Shaping a minibinder for thioredoxin

How can a small helical protein cover exposed hydrophobic side chains while also satisfying the charges and backbone groups around them? That is the problem posed by this site on thioredoxin, a redox protein, here from the Terrabacteria group. All structures and binding effects described are inferred by computation, not observed.

Target sequence: MNFINSKSDIEELINNNKIVLLYFGSNNCNVCTAMKPKVKEILEEFPKIKSVQIDVEKSLEISASYEIFTIPAILVFIEGKEIIREARYISIQNLREKIDRYYNMIFD

Starting binder, 65 residues: QVFSAEERAELRSLLRYLLGSRDPEAIERYLKEIEEAVADGDETVEEALDRLREYKEFYEKEANQ

Predicted structure:
């Protein structure tokens, strides 16, 4: 997942791609360190999803704009609309099941 | 006890402002998530308070535009 630190670039990504996953985290976050590899495994299963990571320590404006109050946080936008929002202790199984349902609807 | 009574009240007040009181269960859910992050050592109480105070300042600037 490439880092992104521009609010306008995030908005462009969301509006120009069918499914976009935003991962909010920090290098100083132990739960984030454990969670990120699991999210990467999900993304390998769904290769048509565009994904980026945001370092919340580099821009509080971006995190405030998306109402990210705790990390790690995952937002999934489908055709420009926020459909999935998970934070902190994220159920990987639940997240994968939600993504799978929408991915098949969009790309089948 | 991760938060003092005063710290918990301020966190709750900030969350209520930022969320607009649309969903009282969301306020308590986020408060619990912040409590867990502090207990895990991923941030301090003061870092959490400072972050939400800065979010409030950002939202206030947006309202003035």
């Amino acid at each position: 997942m490439n880092f992104i630190n521009s609010k306008s670039d995030i908005e462009e990504l969301i509006n120009n791609n069918k499914i976009v996953l935003l991962y909010f985290g920090s290098n100083n976050c132990n739960v984030c360190t454990a969670m990120k590899p699991k999210v990467k495994e999900i993304l390998e299963e769904f290769p048509k999803i565009k994904s980026v990571q945001i370092d919340v320590e580099k821009s509080l404006e971006i995190s405030a704009s998306y109402e990210i109050f705790t990390i790690p946080a995952i937002l999934v936008f489908i055709e420009g609309k926020e459909i999935i929002r998970e934070a902190r202790y994220i159920s990987i199984q639940n997240l994968r099941e939600k993504i799978d349902r929408y991915y098949n609807m969009i790309f089948d | 006890q991760v938060f003092s009574a005063e710290e918990r009240a301020e966190l709750r007040s900030l969350l209520r402002y930022l969320l607009g009181s649309r969903d009282p269960e969301a306020i308590e859910r986020y408060l619990k998530e912040i409590e867990e992050a502090v207990a895990d050592g991923d941030e301090t109480v003061e870092e959490a308070l400072d972050r939400l105070r800065e979010y409030k300042e950002f939202y206030e600037k947006e309202a003035n535009q």

At the start, the binder's L15, L18, L19 and Y30 gather around target F69. Its second helix and the following loop face target T70, R88 and Y89, and its third helix lies along target L60 and A64. Each mutant is compared with the parent sequence, the best design so far, and its changes are kept only if it improves on that parent.

Problem: Should I prioritize E54M+F58V+Y59F when choosing which binders to make?

Solution: No particular reason; predicted binding is about unchanged. M54 still touches target L60, and V58 still reaches target E61 and A64. F59 lacks the hydroxyl that bonded to the target's A64 backbone, and binder R22 loses its salt bridge to target E67, with no evident net cost.

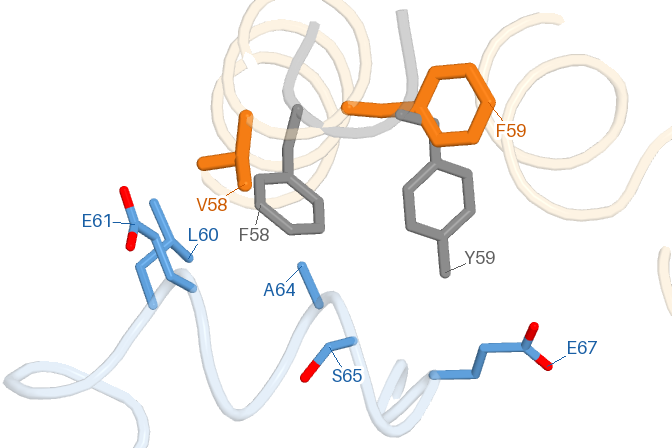
F58V and Y59F near target E61, A64 and E67, with old side chains gray, new ones orange and target residues blue. These views use one predicted model apiece and draw its polar contacts as dashes; a bond that most other predictions lack is treated as absent in the text.

Problem: Indicate whether E54A+Y59K raises, lowers, or preserves binding to the target.

Solution: Raises it, in the prediction, and this becomes the parent sequence. A54 only grazes target L60, and K59 gives up tyrosine's contacts with target A64. These losses do not explain the gain, though a more positive helix may suit the acidic target surface nearby.

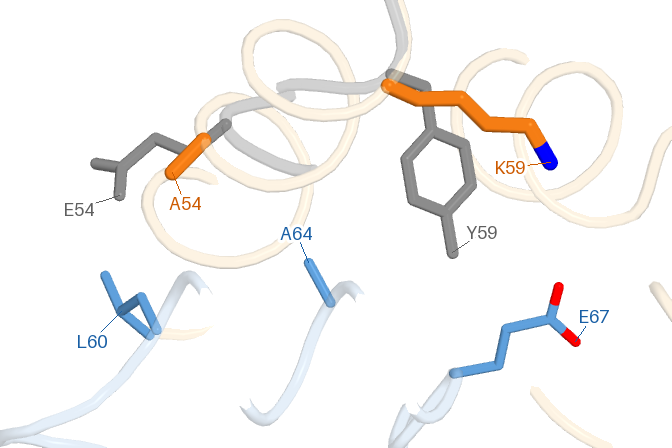
Y59K and E54A with target L60, A64 and E67.

Problem: What does I34L+K59Y do to the binder's affinity for the target?

Solution: Lowers the predicted affinity. L34 rests more fully on target T70 and Y59 regains its hydrogen bond to target A64, while binder E62 loses a salt bridge to target K7. Restoring a hydrogen bond does not guarantee improvement.

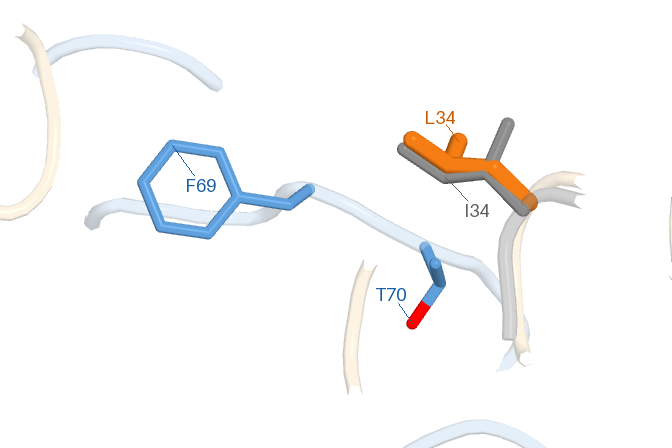
I34L beside target F69 and T70.

Problem: Should I prioritize L19K+Y55L?

Solution: No, deprioritize it; modelled binding falls. Binder Y55 touches target L60, S63, A64, I68 and F69 and hydrogen-bonds to the I68 backbone, whereas leucine reaches only L60 and A64. K19 leaves target F69 for a salt bridge with target E67. Both changes take cover from F69, a plausible cost.

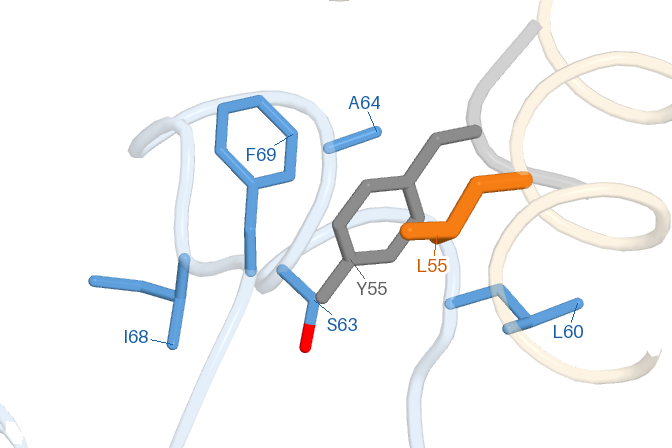
Y55L among target L60, A64, I68 and F69.

Problem: Does D42S+K59H raise, lower, or preserve binding?

Solution: Lowers it, by computation. Binder D42 touches target C29, bonds to the N30 backbone and pairs with R88, while binder K59 has no stable partner. Serine cannot form that salt bridge, but the mutant cannot be placed reliably, so the cause is uncertain.

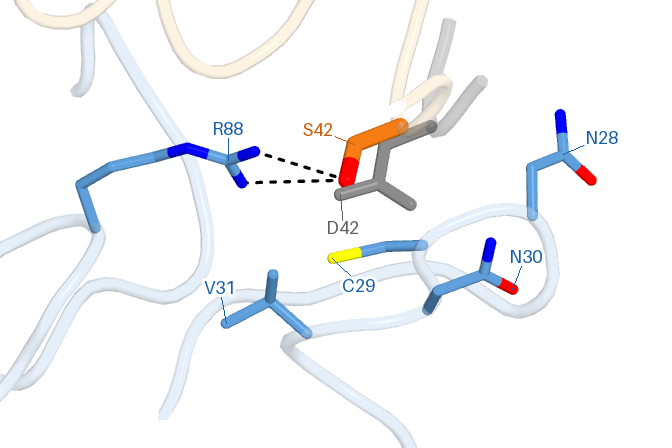
D42S near target C29, N30 and R88.

Problem: What does Y30M+D42V do to affinity?

Solution: It is predicted to lower it. M30 stays against target F69, but V42 trades aspartate's polar bonds for contact with target I71. Binder L15 also leaves target F69, and binder E33 leaves target T70. The small hydrophobic gain apparently cannot repay these losses.

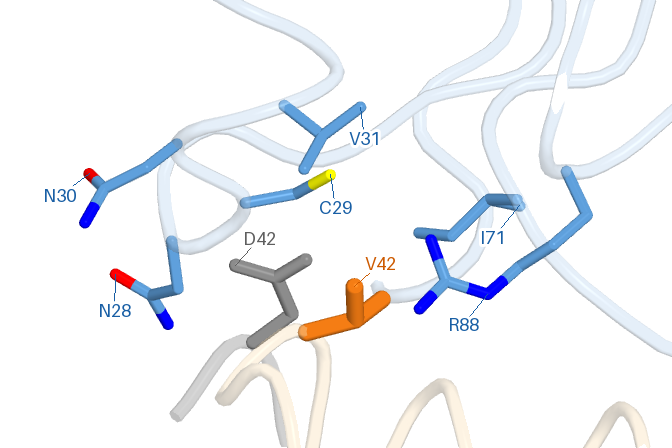
D42V with target N30, I71 and R88.

Problem: Does E33R+F58Y deserve priority?

Solution: No; expected binding falls. R33 lies against target T70, A87 and R88, but loses glutamate's hydrogen bond to T70 and brings a positive charge beside R88, which may repel it. Y58 keeps target E61 and A64 but lets go of L60.

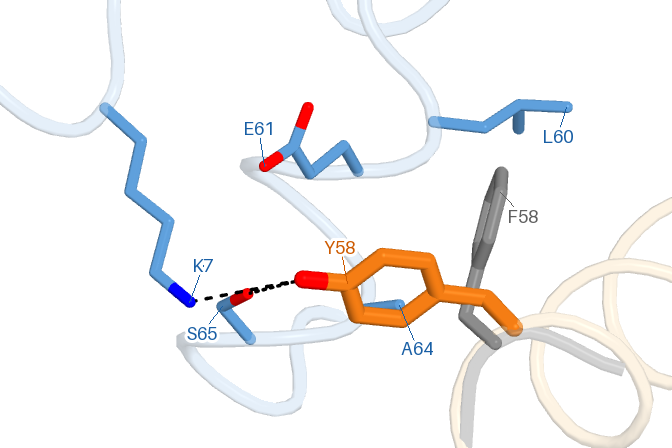
F58Y near target L60, E61 and A64.

Problem: Indicate whether E36I+D42Y raises, lowers, or preserves binding.

Solution: Lowers it, as modelled. The binder gives up two acids, one touching target Y89 and the other bonding to target N30 and R88. Less negative charge near that arginine may hurt, though no dependable bound structure shows what the replacements do.

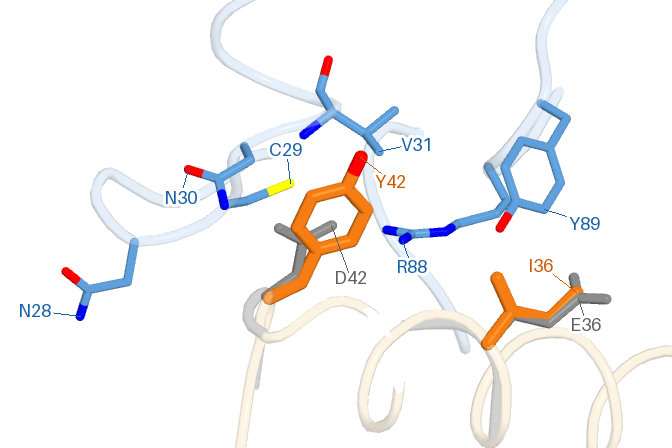
D42Y and E36I laid onto the parent's pose, near target N30, R88 and Y89.

Problem: What does Y55V+F58I do to affinity?

Solution: Computed affinity drops. V55 touches only target A64 and has no hydroxyl for the I68 backbone, while I58 keeps target L60 and E61 but loses A64. The missing tyrosine is the likelier cause, although the changes are not separated.

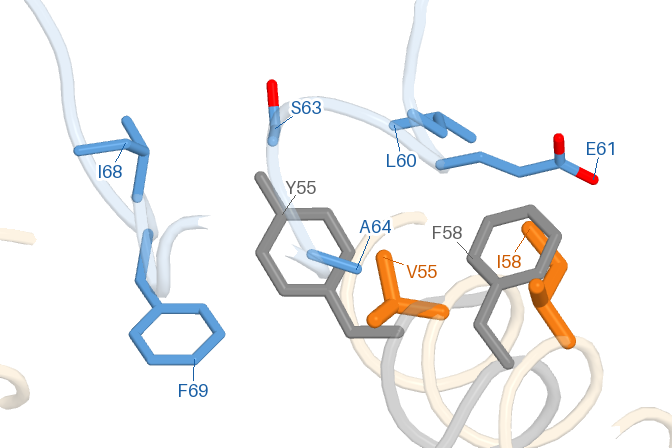
Y55V and F58I with target L60, E61, A64 and I68.

Problem: Should I prioritize Y55W+K59Q?

Solution: No; predicted binding falls sharply. Binder K59 has no lasting contact to lose, so suspicion rests on tryptophan, which is bulkier than Y55 and lacks its hydroxyl. The mutant's placement is too uncertain to confirm a poor fit.

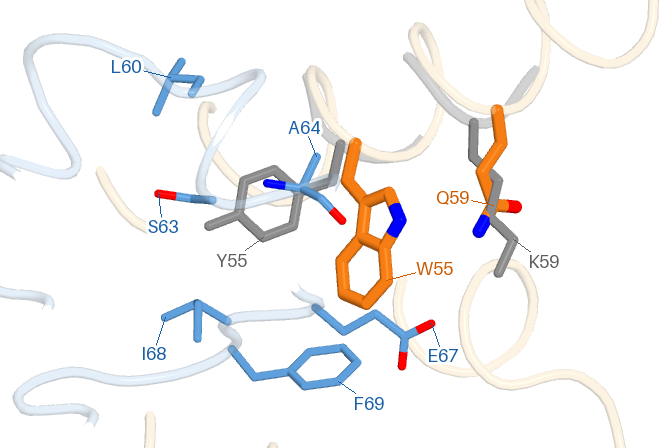
Y55W and K59Q near target A64, E67, I68 and F69.

Problem: Does A37R+D40P+E62D raise, lower, or preserve binding?

Solution: Lowers it greatly, in the prediction, and no trustworthy bound arrangement emerges. R37 puts a positive charge where alanine grazed target R88. P40 removes an acid that bonded to target R88 and Y89, and may distort its helix. D62 shortens the partner of target K7. Any of these could contribute.

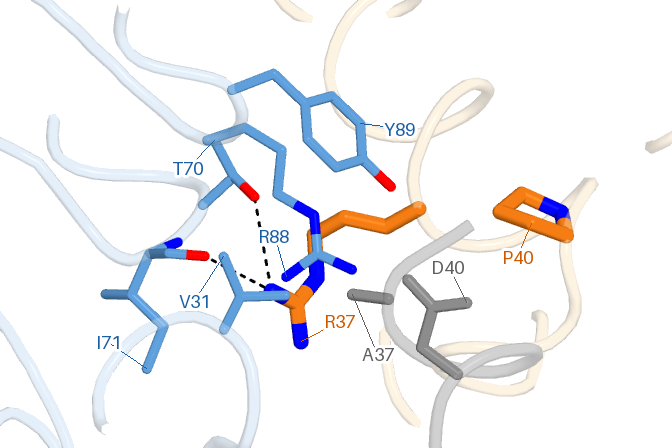
A37R and D40P with target T70, R88 and Y89.

Problem: What does Y30F+E36R do to affinity?

Solution: Lowers the modelled affinity. F30 still meets target F69 and R36 still meets target Y89, so the contacts offer no explanation. Reversing a charge near target R88 is one possibility.

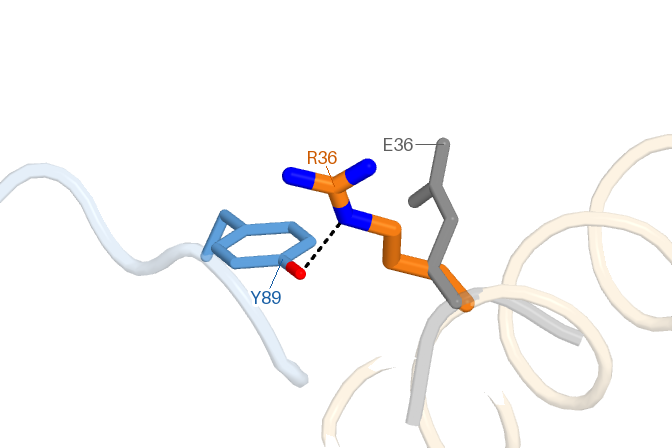
E36R beside target Y89.

Problem: Is E36Q+Y55Q one to prioritize?

Solution: No; binding is expected to fall. Q36 removes a negative charge beside target Y89, and Q55 can form hydrogen bonds but has no ring to spread between target L60 and F69. Where the new side chains settle is unresolved.

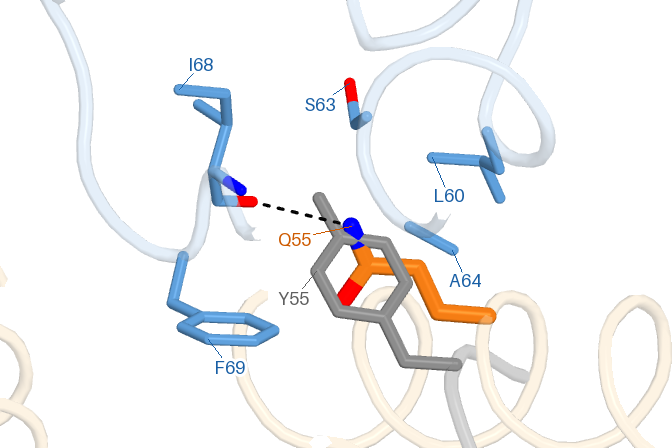
Y55Q among target L60, A64, I68 and F69.

Problem: Indicate whether D42L+F58I raises, lowers, or preserves binding.

Solution: Lowers predicted binding. L42 lies against target V31 and R88 without aspartate's polar bonds, and I58 loses target A64. Binder E36 shifts from target Y89 to a salt bridge with R88, while binder R51 and E62 lose target L60 and K7, respectively. The gains seem too small to compensate.

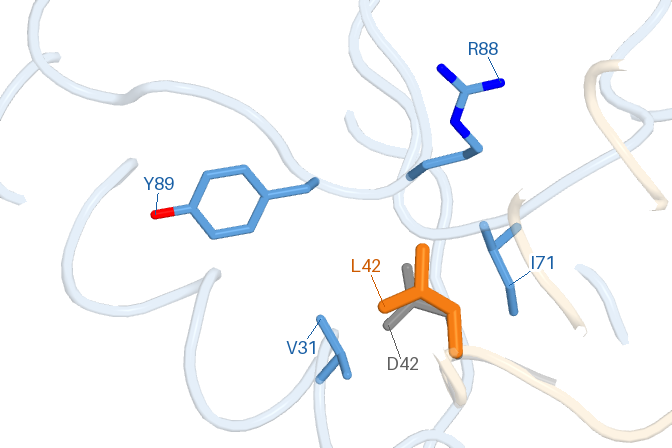
D42L near target V31, R88 and Y89, with the old binder laid onto the new pose.

Problem: What does Y30I+F58R do to affinity?

Solution: Lowers the computed affinity. I30 replaces a ring that rests on target F69, and R58 replaces one spanning target L60, E61 and A64. Arginine could pair with E61 but may suit its hydrophobic neighbours poorly. With no reliable placement, this remains a guess.

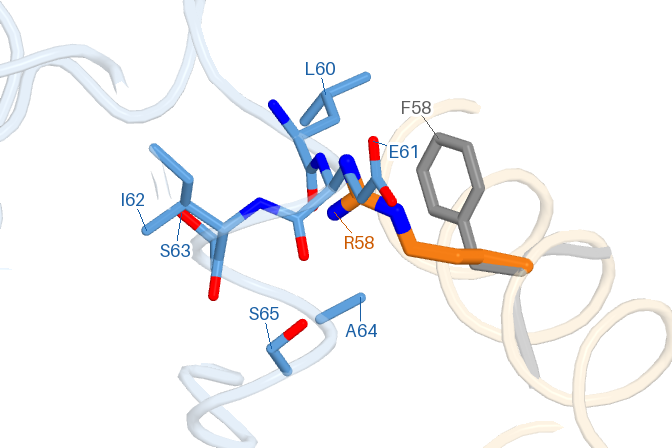
F58R laid onto the parent's pose, near target L60, E61 and A64.

Problem: Should I prioritize L18I+D42F+A48L?

Solution: Yes; predicted binding rises greatly, and all three changes enter the parent sequence. F42 gives up aspartate's bonds to lie against target V31, R88 and Y89. I18 keeps contact with target F69, and L48 newly brushes F69 and T70. Binder L19 and Y30 gain contacts with target E67, although binder D40 loses its salt bridge to target R88.

A flat ring can suit both arginine's planar group and hydrophobic neighbours, and F42 reaches target Y89 where valine and leucine do not. Yet the mutant with tyrosine here fares poorly, perhaps through its hydroxyl or the accompanying E36I, and no mutant isolates phenylalanine's share.

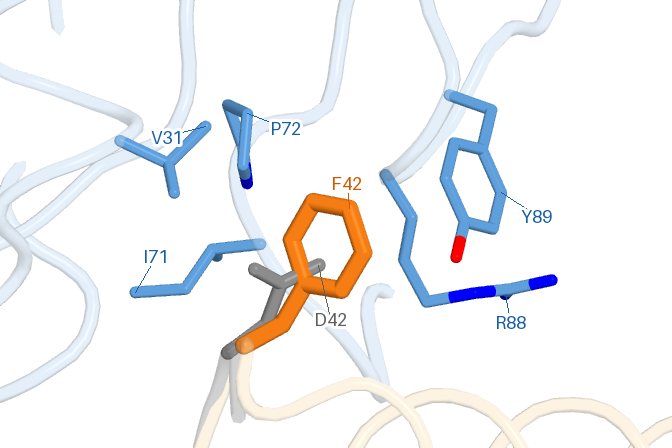
D42F near target V31, P72, R88 and Y89, with the old binder laid onto the new pose.

Problem: Does Y30A+V45P raise, lower, or preserve binding?

Solution: Raises modelled binding, and both changes are kept. A30 still touches target F69 but loses tyrosine's hydrogen bond to target E67, and binder L52 slips off F69. Position 45 has no lasting target partner before or after, so the contacts do not explain the gain. Proline may help set the start of the binder's third helix.

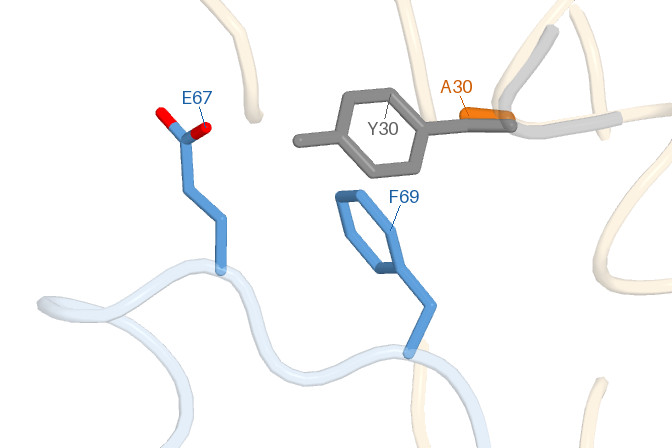
Y30A beside target E67 and F69.

Problem: What does V38A+F58I do to affinity?

Solution: Raises predicted affinity, and both changes join the parent sequence. In the parent, F58 touches only target E61, whereas I58 reaches L60, E61 and A64. Position 38 makes no regular target contact either way, while binder E33 gains target R88 and binder A54 leaves target L60. F58I also appears in two losing mutants, so its value may depend on its companions, or the gain may come from V38A.

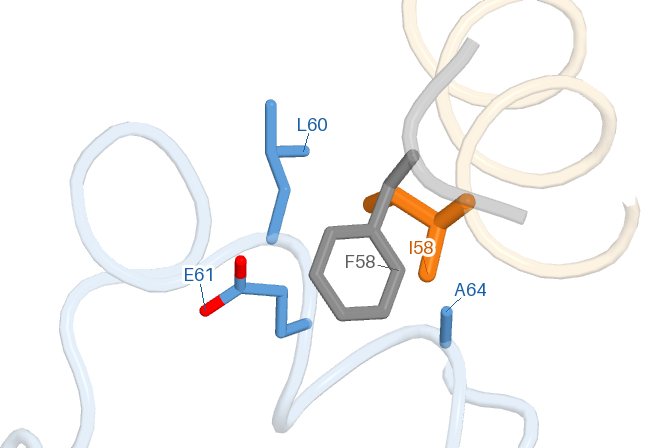
F58I with target L60, E61 and A64.

This last mutant is the best overall. It carries L18I+Y30A+V38A+D42F+V45P+A48L+E54A+F58I+Y59K and is predicted to bind far better than the start, through a confidently modelled interface.

Final binder: QVFSAEERAELRSLLRYILGSRDPEAIERALKEIEEAAADGFETPEELLDRLRAYKEIKEKEANQ

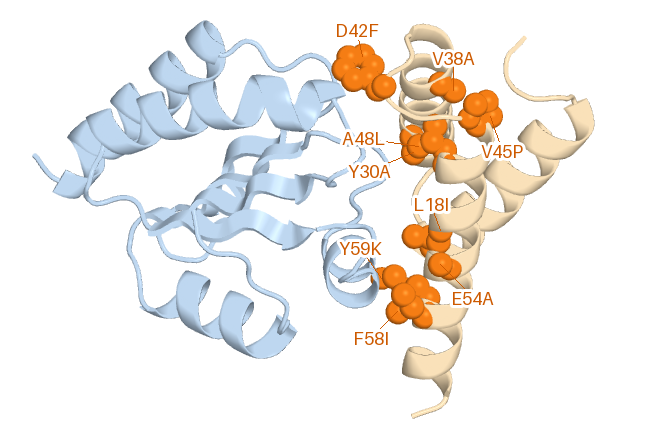
The final complex, with the target pale blue, the binder pale orange and side chains that differ from the start as orange spheres.

What does this target want from a binder? The predictions favor hydrophobic cover for target F69, supplied by binder L15, I18, L19, A30 and I34. They favor tyrosine at binder position 55, with its ring spanning target L60 to F69 and its hydroxyl on the I68 backbone. The best design also places F42 against target V31, P72, R88 and Y89, and hydrophobic I58 over target L60 and A64. Around these, binder E33 and E36 pair with target R88, binder D40 bonds to target Y89, and binder R22 and R51 pair with target E67 and E57.

Because changes always come in groups, the warnings are inferences. The predictions disfavor replacing binder Y55, putting positive charge at binder positions 33, 36 or 37 near target R88, placing proline at binder position 40, and trading binder D42 for serine, valine, leucine or tyrosine.